Here is the target, an archaeal prefoldin subunit beta: MATMDKRQQFSGMVQEHQAITQQIAALQGQLSELEATVDYVKSQPEDRAIYRNAGAVLVEVDDRASLQNDLKSTIERVSLALERYVTRENEIKSAYETLAKELEGSK

And here is the starting nanobody: EVQLVESGGGVVQPGGSLRLSCVASRITSSRILMAWYRQTPGNQRDWLATITSRGNTKYADSVKGRFTVSRDNAKNTVYLQMNSLRPEDTALYYCRDLVRNYWGQGTLVTVSS

In silico complex, binder last:
């Protein structure tokens, strides 16, 4: 039945939208944490030792400028990922609207 | 408290150009990921363009080649340059912080002969 098939498609889009929304929120949280980390590093006294996690050990950061560049590179990479998920959210929203109109129209 | 303020909207003839600005106030942190949207009456807000802190951009197909997003990090400002405007570009234009999910109040663009 064409109407039943479209309702199954609609349900699948709702589920996919929920998964995308959760991933967007996770990436938003990750970016907020990275931004806070950049700020924390900037606020530390110049002679304060700063450590980064290297698996099972902590390694002293030799060069804060290098650490800041690494953090900003990570921010850029995660930002591009977030942008891709927002683009997918917009695409699903558009398909969602089209399918909703077809179900409402039932002609 | 964060305020995003759009400006630069107005009335322009078809084929004309406008540059919109989005200025952040009361924010000391960098703007990581910013976007432009627009809304026509009776419709949801449509995504137009996104820009990262390093200037990487992406555009909706409907505006590619006509709209350019750019930023000036020193001024906490994001711009939308709109060229070859058409009557269907008439809308309320919003900027959005995609990380913090903040919206501006919008600036109206009217394209009419």
């Amino acid at each position: 039945m064409a109407t039943m098939d479209k309702r199954q498609q609609f349900s699948g889009m709702v589920q996919e939208h929920q998964a995308i929304t959760q991933q967007i929120a996770a990436l938003q949280g990750q970016l907020s944490e990275l931004e806070a980390t950049v700020d924390y590093v900037k606020s530390q006294p110049e002679d304060r030792a700063i450590y980064r996690n290297a698996g099972a050990v902590l390694v002293e950061v030799d060069d804060r400028a290098s650490l800041q560049n690494d953090l900003k590179s990570t921010i850029e990479r995660v930002s591009l990922a977030l942008e891709r998920y927002v683009t997918r959210e917009n695409e699903i929203k558009s398909a969602y609207e089209t399918l909703a109109k077809e179900l409402e129209g039932s002609k | 408290e964060v305020q995003l303020v759009e400006s630069g909207g107005g009335v322009v003839q078809p084929g004309g150009s406008l540059r919109l600005s989005c200025v952040a106030s009361r924010i000391t942190s960098s703007r990581i990921l910013m976007a432009w949207y627009r809304q026509t009456p009776g419709n949801q807000r449509d995504w137009l363009a996104t820009i990262t802190s390093r200037g990487n951009t992406k555009y909706a197909d409907s505006v590619k080649g006509r709209f350019t997003v750019s930023r000036d990090n020193a001024k906490n400002t994001v711009y939308l340059q709109m060229n070859s405007l058409r009557p269907e570009d008439t809308a309320l234009y919003y900027c959005r912080d995609l990380v913090r999910n903040y919206w501006g109040q919008g600036t109206l663009v009217t394209v009419s002969s």

The site is a helical surface running from target Q28 to K42 and from K72 to K93. It mixes acidic side chains (E35, D39, E76, E83) with hydrophobic ones (L31, I75, L80, L82, V86). The nanobody meets it mainly through its three CDR loops, and we number its residues sequentially. Every structure and outcome here is computed, and nothing is measured.

Each variant is compared with the baseline, the best design so far. The residues we change are always the binder's, and their partners are the target's.

We begin with I32Y/S53R/R54S. In CDR1, I32 rests on target L31, E35 and I75. In CDR2, S53 grazes I75 and E76, while R54 hydrogen-bonds to S73 and lies against E76. Think of this as neutral for predicted binding, so the baseline stays. Y32 settles on I75 and E76, but R53 and S54 only brush E76. Gains and losses may cancel.

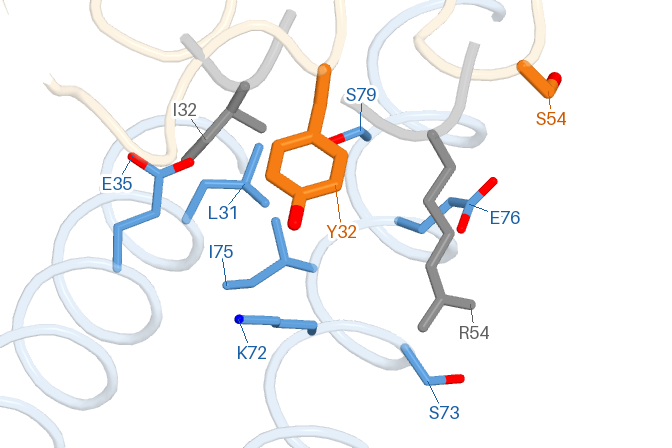
I32Y/R54S near target I75 and E76, with old side chains gray, new ones orange and target residues blue. Only one of the repeated predictions is pictured each time, with dashes for its possible hydrogen bonds; only those that persist from model to model count as bonds in the text.

Now take I32Y/T50H/N101Q. I32 sits as before, T50 in CDR2 touches E83, and N101 in CDR3 has no steady partner. Versus the baseline, this variant is predicted to be the stronger binder, and we keep all three changes. Y32 covers I75, E76 and S79, H50 hydrogen-bonds to E83, and Q101 reaches Q28. Binder R54 and R100 also gain salt bridges to E76 and D39. The larger side chains may fill the interface better, though we cannot divide the credit.

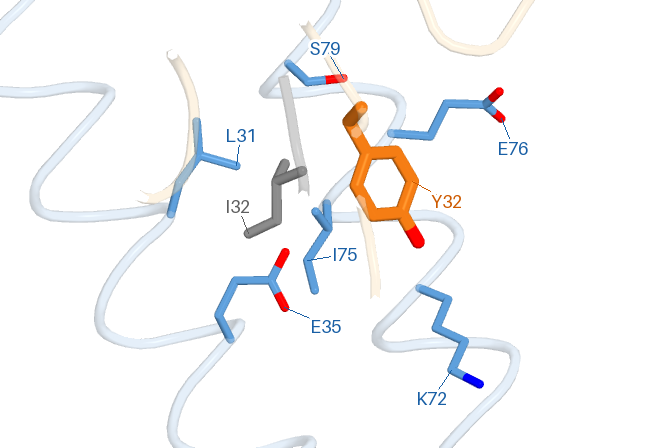
I32Y beside target I75, E76 and S79.

S53L replaces a serine that now hydrogen-bonds to E76. Carrying it, the binder is expected to bind better, so it joins the baseline. Yet leucine hardly touches E76. The gain belongs to this one change, but the contacts do not explain it.

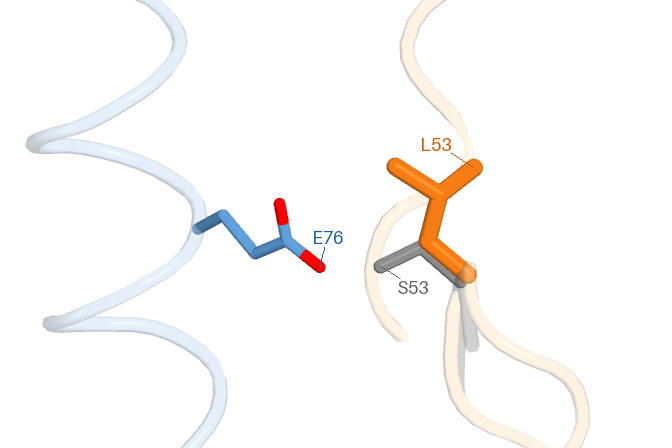
S53L beside target E76.

Next is S29M/L33F/L98F. In CDR1, S29 has no steady partner and L33 rests on L82 and E83, while in CDR3 the L98 backbone hydrogen-bonds to Q28. The predicted effect on binding is a large reduction. No reliable pose emerges, so crowding by the bulkier side chains is only a guess.

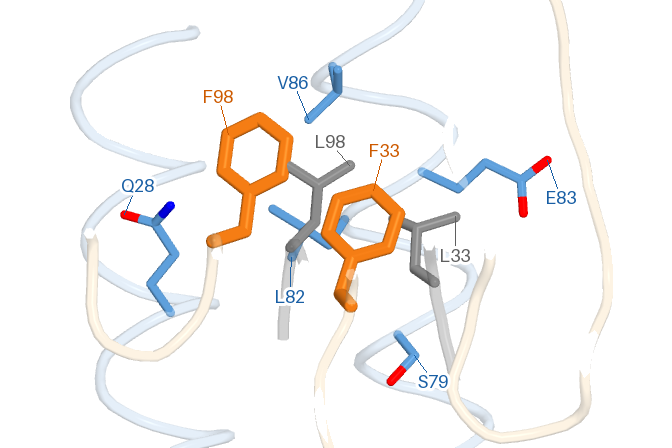
L33F/L98F with target Q28, L82, E83 and V86.

S29N/R31L changes two CDR1 residues that both lack steady partners. Once these are in the sequence, predicted affinity is higher, and both are carried forward. N29 hydrogen-bonds to E35 and leans on K72, and the backbone of binder T28 bonds to K42, although R100 loses D39. The binder's L31 makes no steady contact. Better anchoring of CDR1 is plausible, but neither change is tested alone.

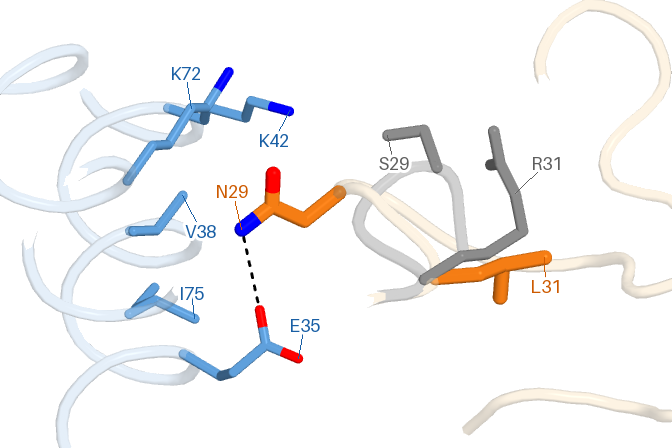
S29N/R31L near target E35, K42 and K72.

L33D/R54Y alters the leucine on L82 and E83 and the arginine paired with E76. Think of this as a major downgrade to predicted binding. The complex has no dependable pose. Putting a negative charge near E83 while removing a positive one near E76 probably suits this acidic face poorly.

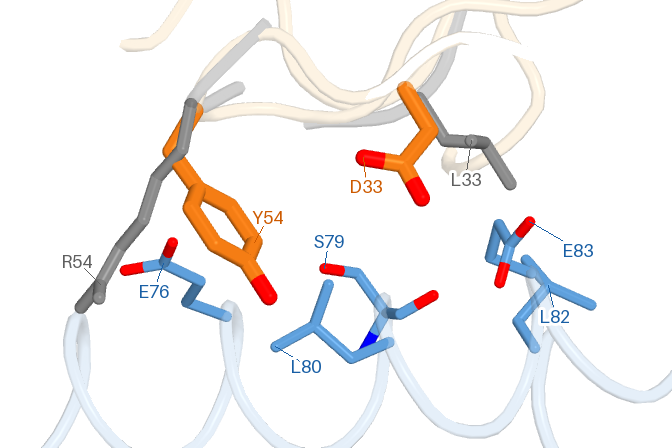
L33D/R54Y, laid onto the earlier pose, with target E76, L82 and E83.

In Y32Q/V99Y, we replace the ring lying on I75, E76 and S79, and the CDR3 valine touching target L31. This variant is probably a much weaker binder than the baseline. Q32 keeps I75 and S79 but loses E76, while Y99 adds a hydrogen bond to E35. New polar contacts apparently cannot make up for lost packing, which includes binder N29 on K72 and T52 on L80.

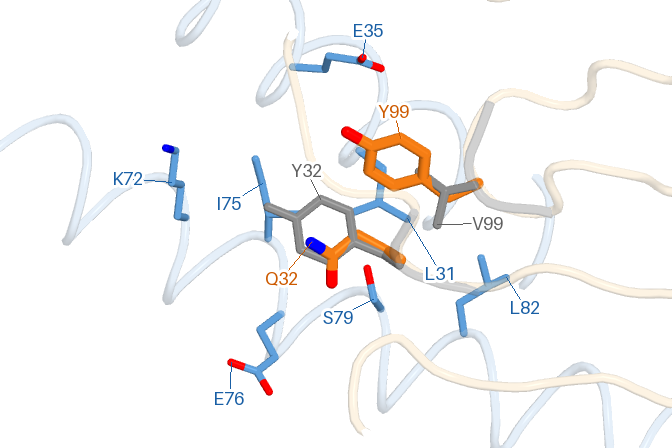
Y32Q/V99Y with target L31, E35, I75 and S79.

L33V/R54E returns to the leucine on L82 and E83 and the salt bridge to E76. With these changes, the binder is predicted to bind far worse. The pose shifts: V33 holds E83 but not L82, E54 finds no partner, and T28 and N29 lose their hydrogen bonds to K42 and E35. Repulsion from E76 and a shorter side chain at 33 could both contribute.

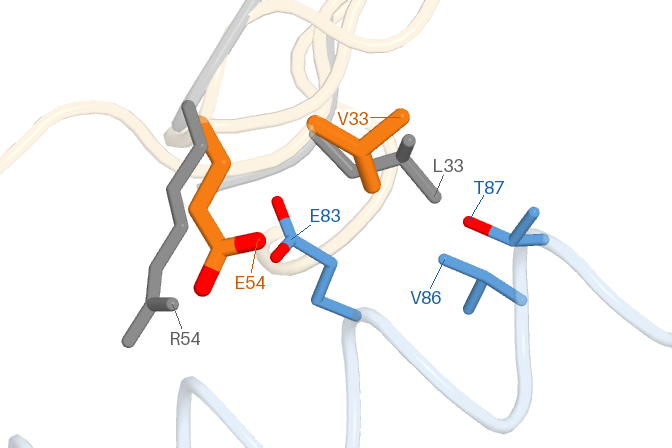
L33V/R54E near target E83 and V86, with the old binder laid onto the new pose.

Consider T28E/L53E/L98R. T28 in CDR1 hydrogen-bonds to D39 and, through its backbone, to K42; L53 grazes E76; and L98 bonds to Q28. The computed effect is a steep drop in binding. R98 keeps that bond and gains a salt bridge to E89, but E28 sits near the like-charged D39, E53 has no partner, and Y32 loses E76 and S79. The added acids are plausible causes.

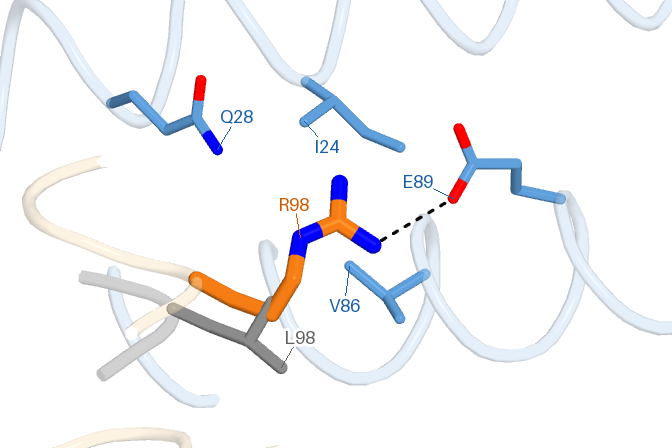
L98R with target Q28, V86 and E89.

R54S/K58R/L98Q involves the CDR2 salt bridges, R54 to E76 and K58 to E83, plus the backbone bond to Q28. Once these changes are in, expected affinity is far lower. The binder moves, bringing S54 to E83 and R58 near the positive K93, while Q98 only skims Q28. The salt bridges may help hold the binder in register, although R54S appeared earlier in a neutral variant.

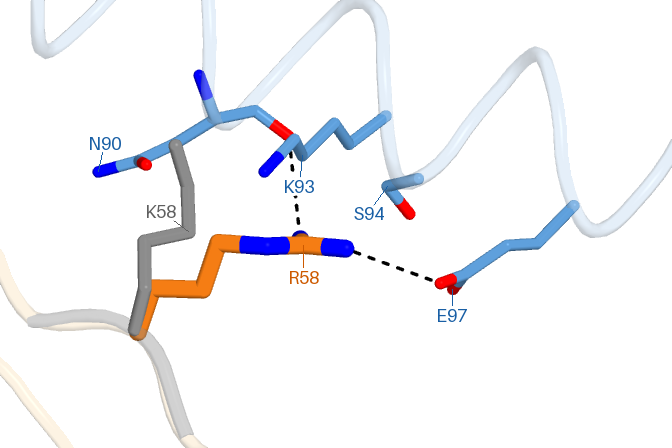
K58R near target N90 and K93, with the old binder laid onto the new pose.

Y32M/L98F changes the tyrosine on I75, E76 and S79 and the leucine at Q28. Think of it as a large setback for predicted binding. F98 keeps the backbone bond and adds V86, while M32 lies on target L31, E35 and I75, just where the original isoleucine did. Giving up the tyrosine's footprint may be the cost.

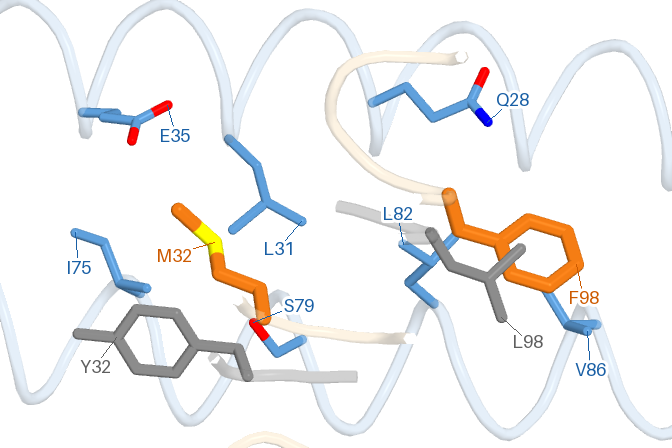
Y32M/L98F with target Q28, L31, I75 and V86.

Y32N/L98G/R100W changes those same two residues, along with the CDR3 arginine paired with E35. Versus the baseline, this is probably a far weaker binder. Its placement is uncertain, but losing a ring and a charge pair while loosening CDR3 with glycine could remove too much support.

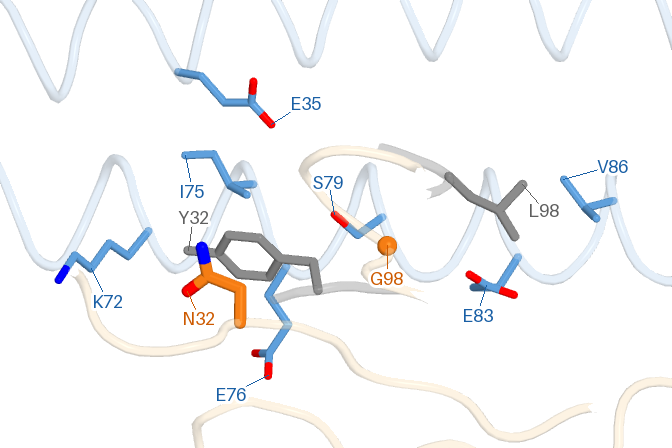
Y32N/L98G with target I75, E76, S79 and V86.

Now N29G/Y32S/L53N. N29 holds E35 and K72, Y32 covers its patch around I75, and L53 brushes E76. Carrying these changes, the binder is modelled to bind much worse. None of the new residues makes steady contact, and glycine and serine are likely too small to reach the old partners.

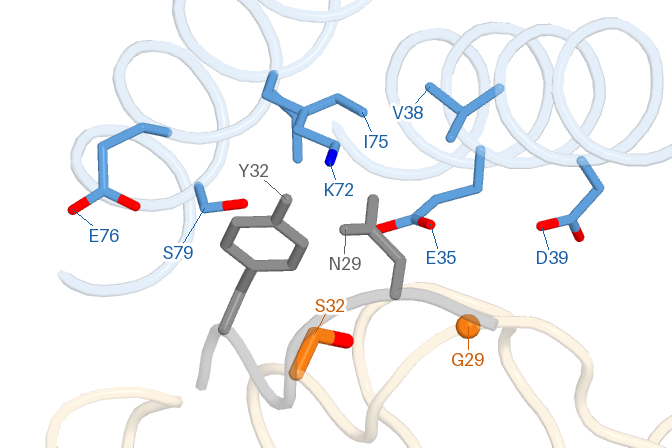
N29G/Y32S with target E35, K72, I75 and E76.

R54Y/L98W/Q101K changes the arginine paired with E76 and the two CDR3 residues at Q28. The predicted effect on binding is a reduction. Y54 still hydrogen-bonds to E76, W98 and K101 stay at Q28, and W98 adds V86. Most contacts survive, so the loss may reflect the missing charge pair, or N29 leaving K72.

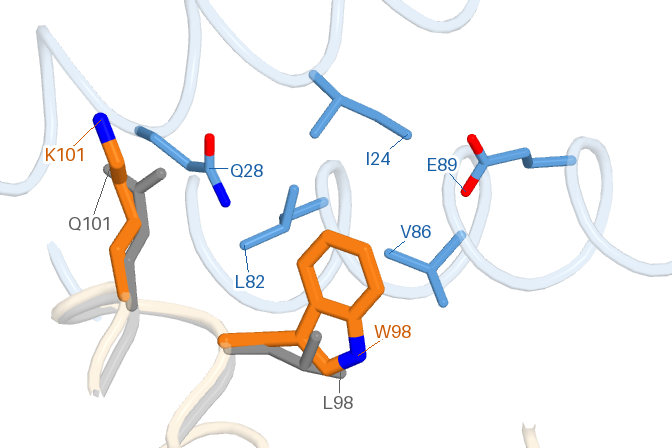
L98W/Q101K with target Q28 and V86.

In H50R/Q101H, the old histidine bonds to E83 and touches T87, and the old glutamine rests on Q28. With both replaced, computed affinity is much lower. R50 forms a salt bridge to E83, but H101 only skims the target, and Y32 loses E76 and S79. An attractive charge pair seems not to compensate for poorer fit elsewhere.

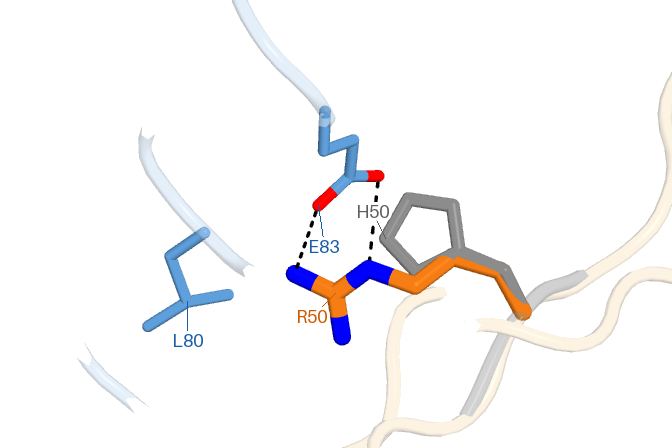
H50R near target L80 and E83, with the old binder laid onto the new pose.

L33V/V99I trims the side chain on L82 and E83 and extends the one on target L31. Think of this as a severe downgrade to predicted binding. With no trustworthy pose, we cannot trace the cause, though these hydrophobic contacts may depend on exact shape.

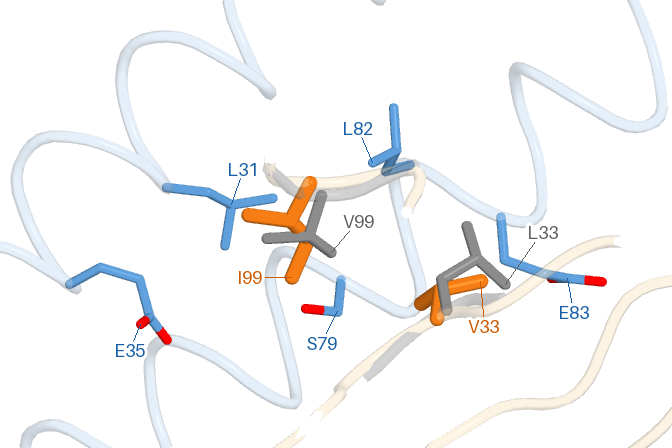
L33V/V99I with target L31, L82 and E83.

N29V/R54D replaces the hydrogen-bond donor to E35 and the salt-bridge partner of E76. This variant is probably much weaker than the baseline, and its pose is unresolved. Valine's side chain cannot hydrogen-bond, and aspartate would be expected to repel E76.

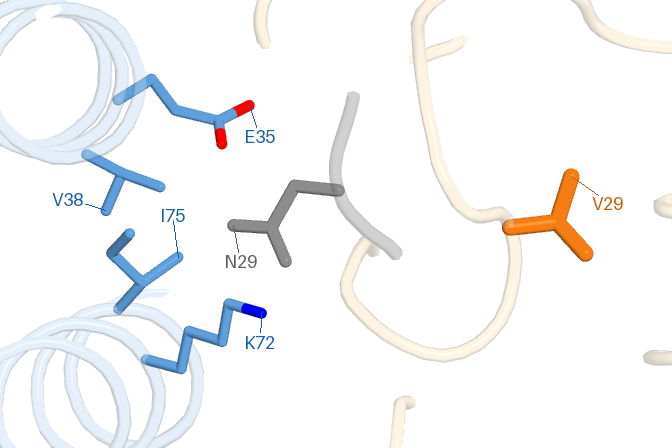
N29V, laid onto the earlier pose, with target E35 and K72.

N29F/Y32T alters the CDR1 residues holding E35 and K72, and I75, E76 and S79. Carrying it, the binder is predicted to bind far worse. F29 has no steady partner, T32 only grazes E35, and T28 loses K42. CDR1 appears to lose its grip, and moving a ring to 29 does not restore it.

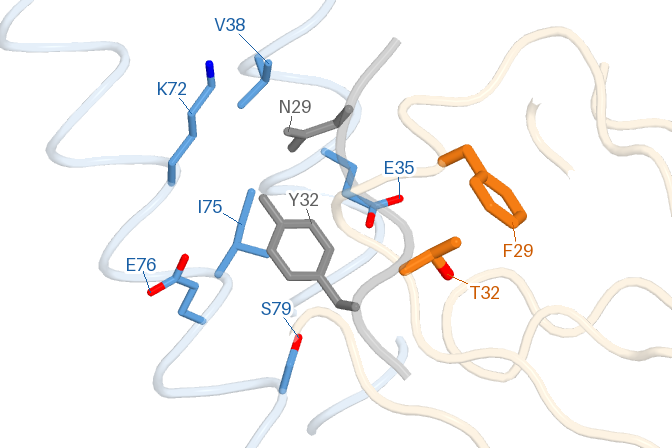
N29F/Y32T with target E35, K72, I75 and S79.

L53I swaps the leucine that brushes E76 for its isomer. The predicted effect on binding is about neutral, so leucine stays. I53 rests against E76 and R54 picks up L80, suggesting that either hydrophobic shape fits and that extra contacts need not help.

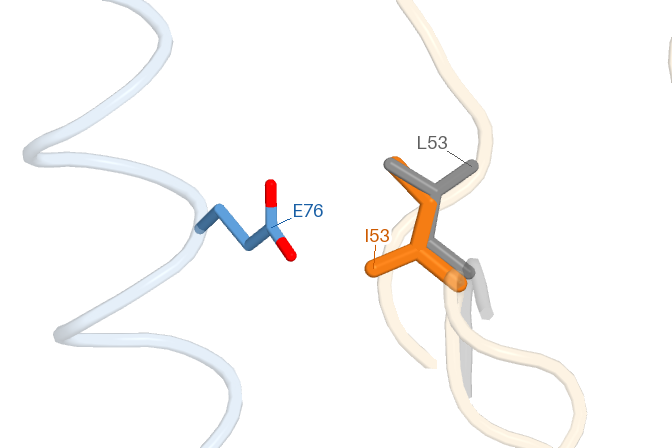
L53I beside target E76.

The best design therefore carries S29N/R31L/I32Y/T50H/S53L/N101Q. It has a confidently modelled interface and is predicted to bind far better than the starting nanobody.

Its sequence is: EVQLVESGGGVVQPGGSLRLSCVASRITNSLYLMAWYRQTPGNQRDWLAHITLRGNTKYADSVKGRFTVSRDNAKNTVYLQMNSLRPEDTALYYCRDLVRQYWGQGTLVTVSS

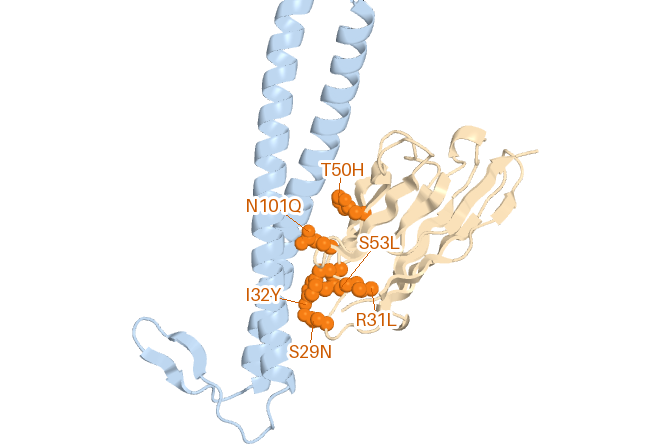
The final complex, with the target pale blue, the binder pale orange and the changed side chains as orange spheres.

So what does this target want? The predictions favor positive or hydrogen-bonding partners for its acids: binder T28 at D39, N29 and R100 at E35, R54 at E76, and H50 and K58 at E83. Between them, they favor close packing, with a tyrosine at 32 across I75, E76 and S79, a leucine at 33 on L82, and a valine at 99 on target L31. Binder L98 and Q101 hold Q28, and position 53 suits leucine or isoleucine.

The predictions argue against acids at binder positions 28, 33, 53 and 54, smaller residues at 32, and replacing L33 or L98. Most of those changes came in groups, so the individual preferences remain inferences. Across the variants, the predictions favor preserving this combination of packing and polar anchors over adding a contact at its expense.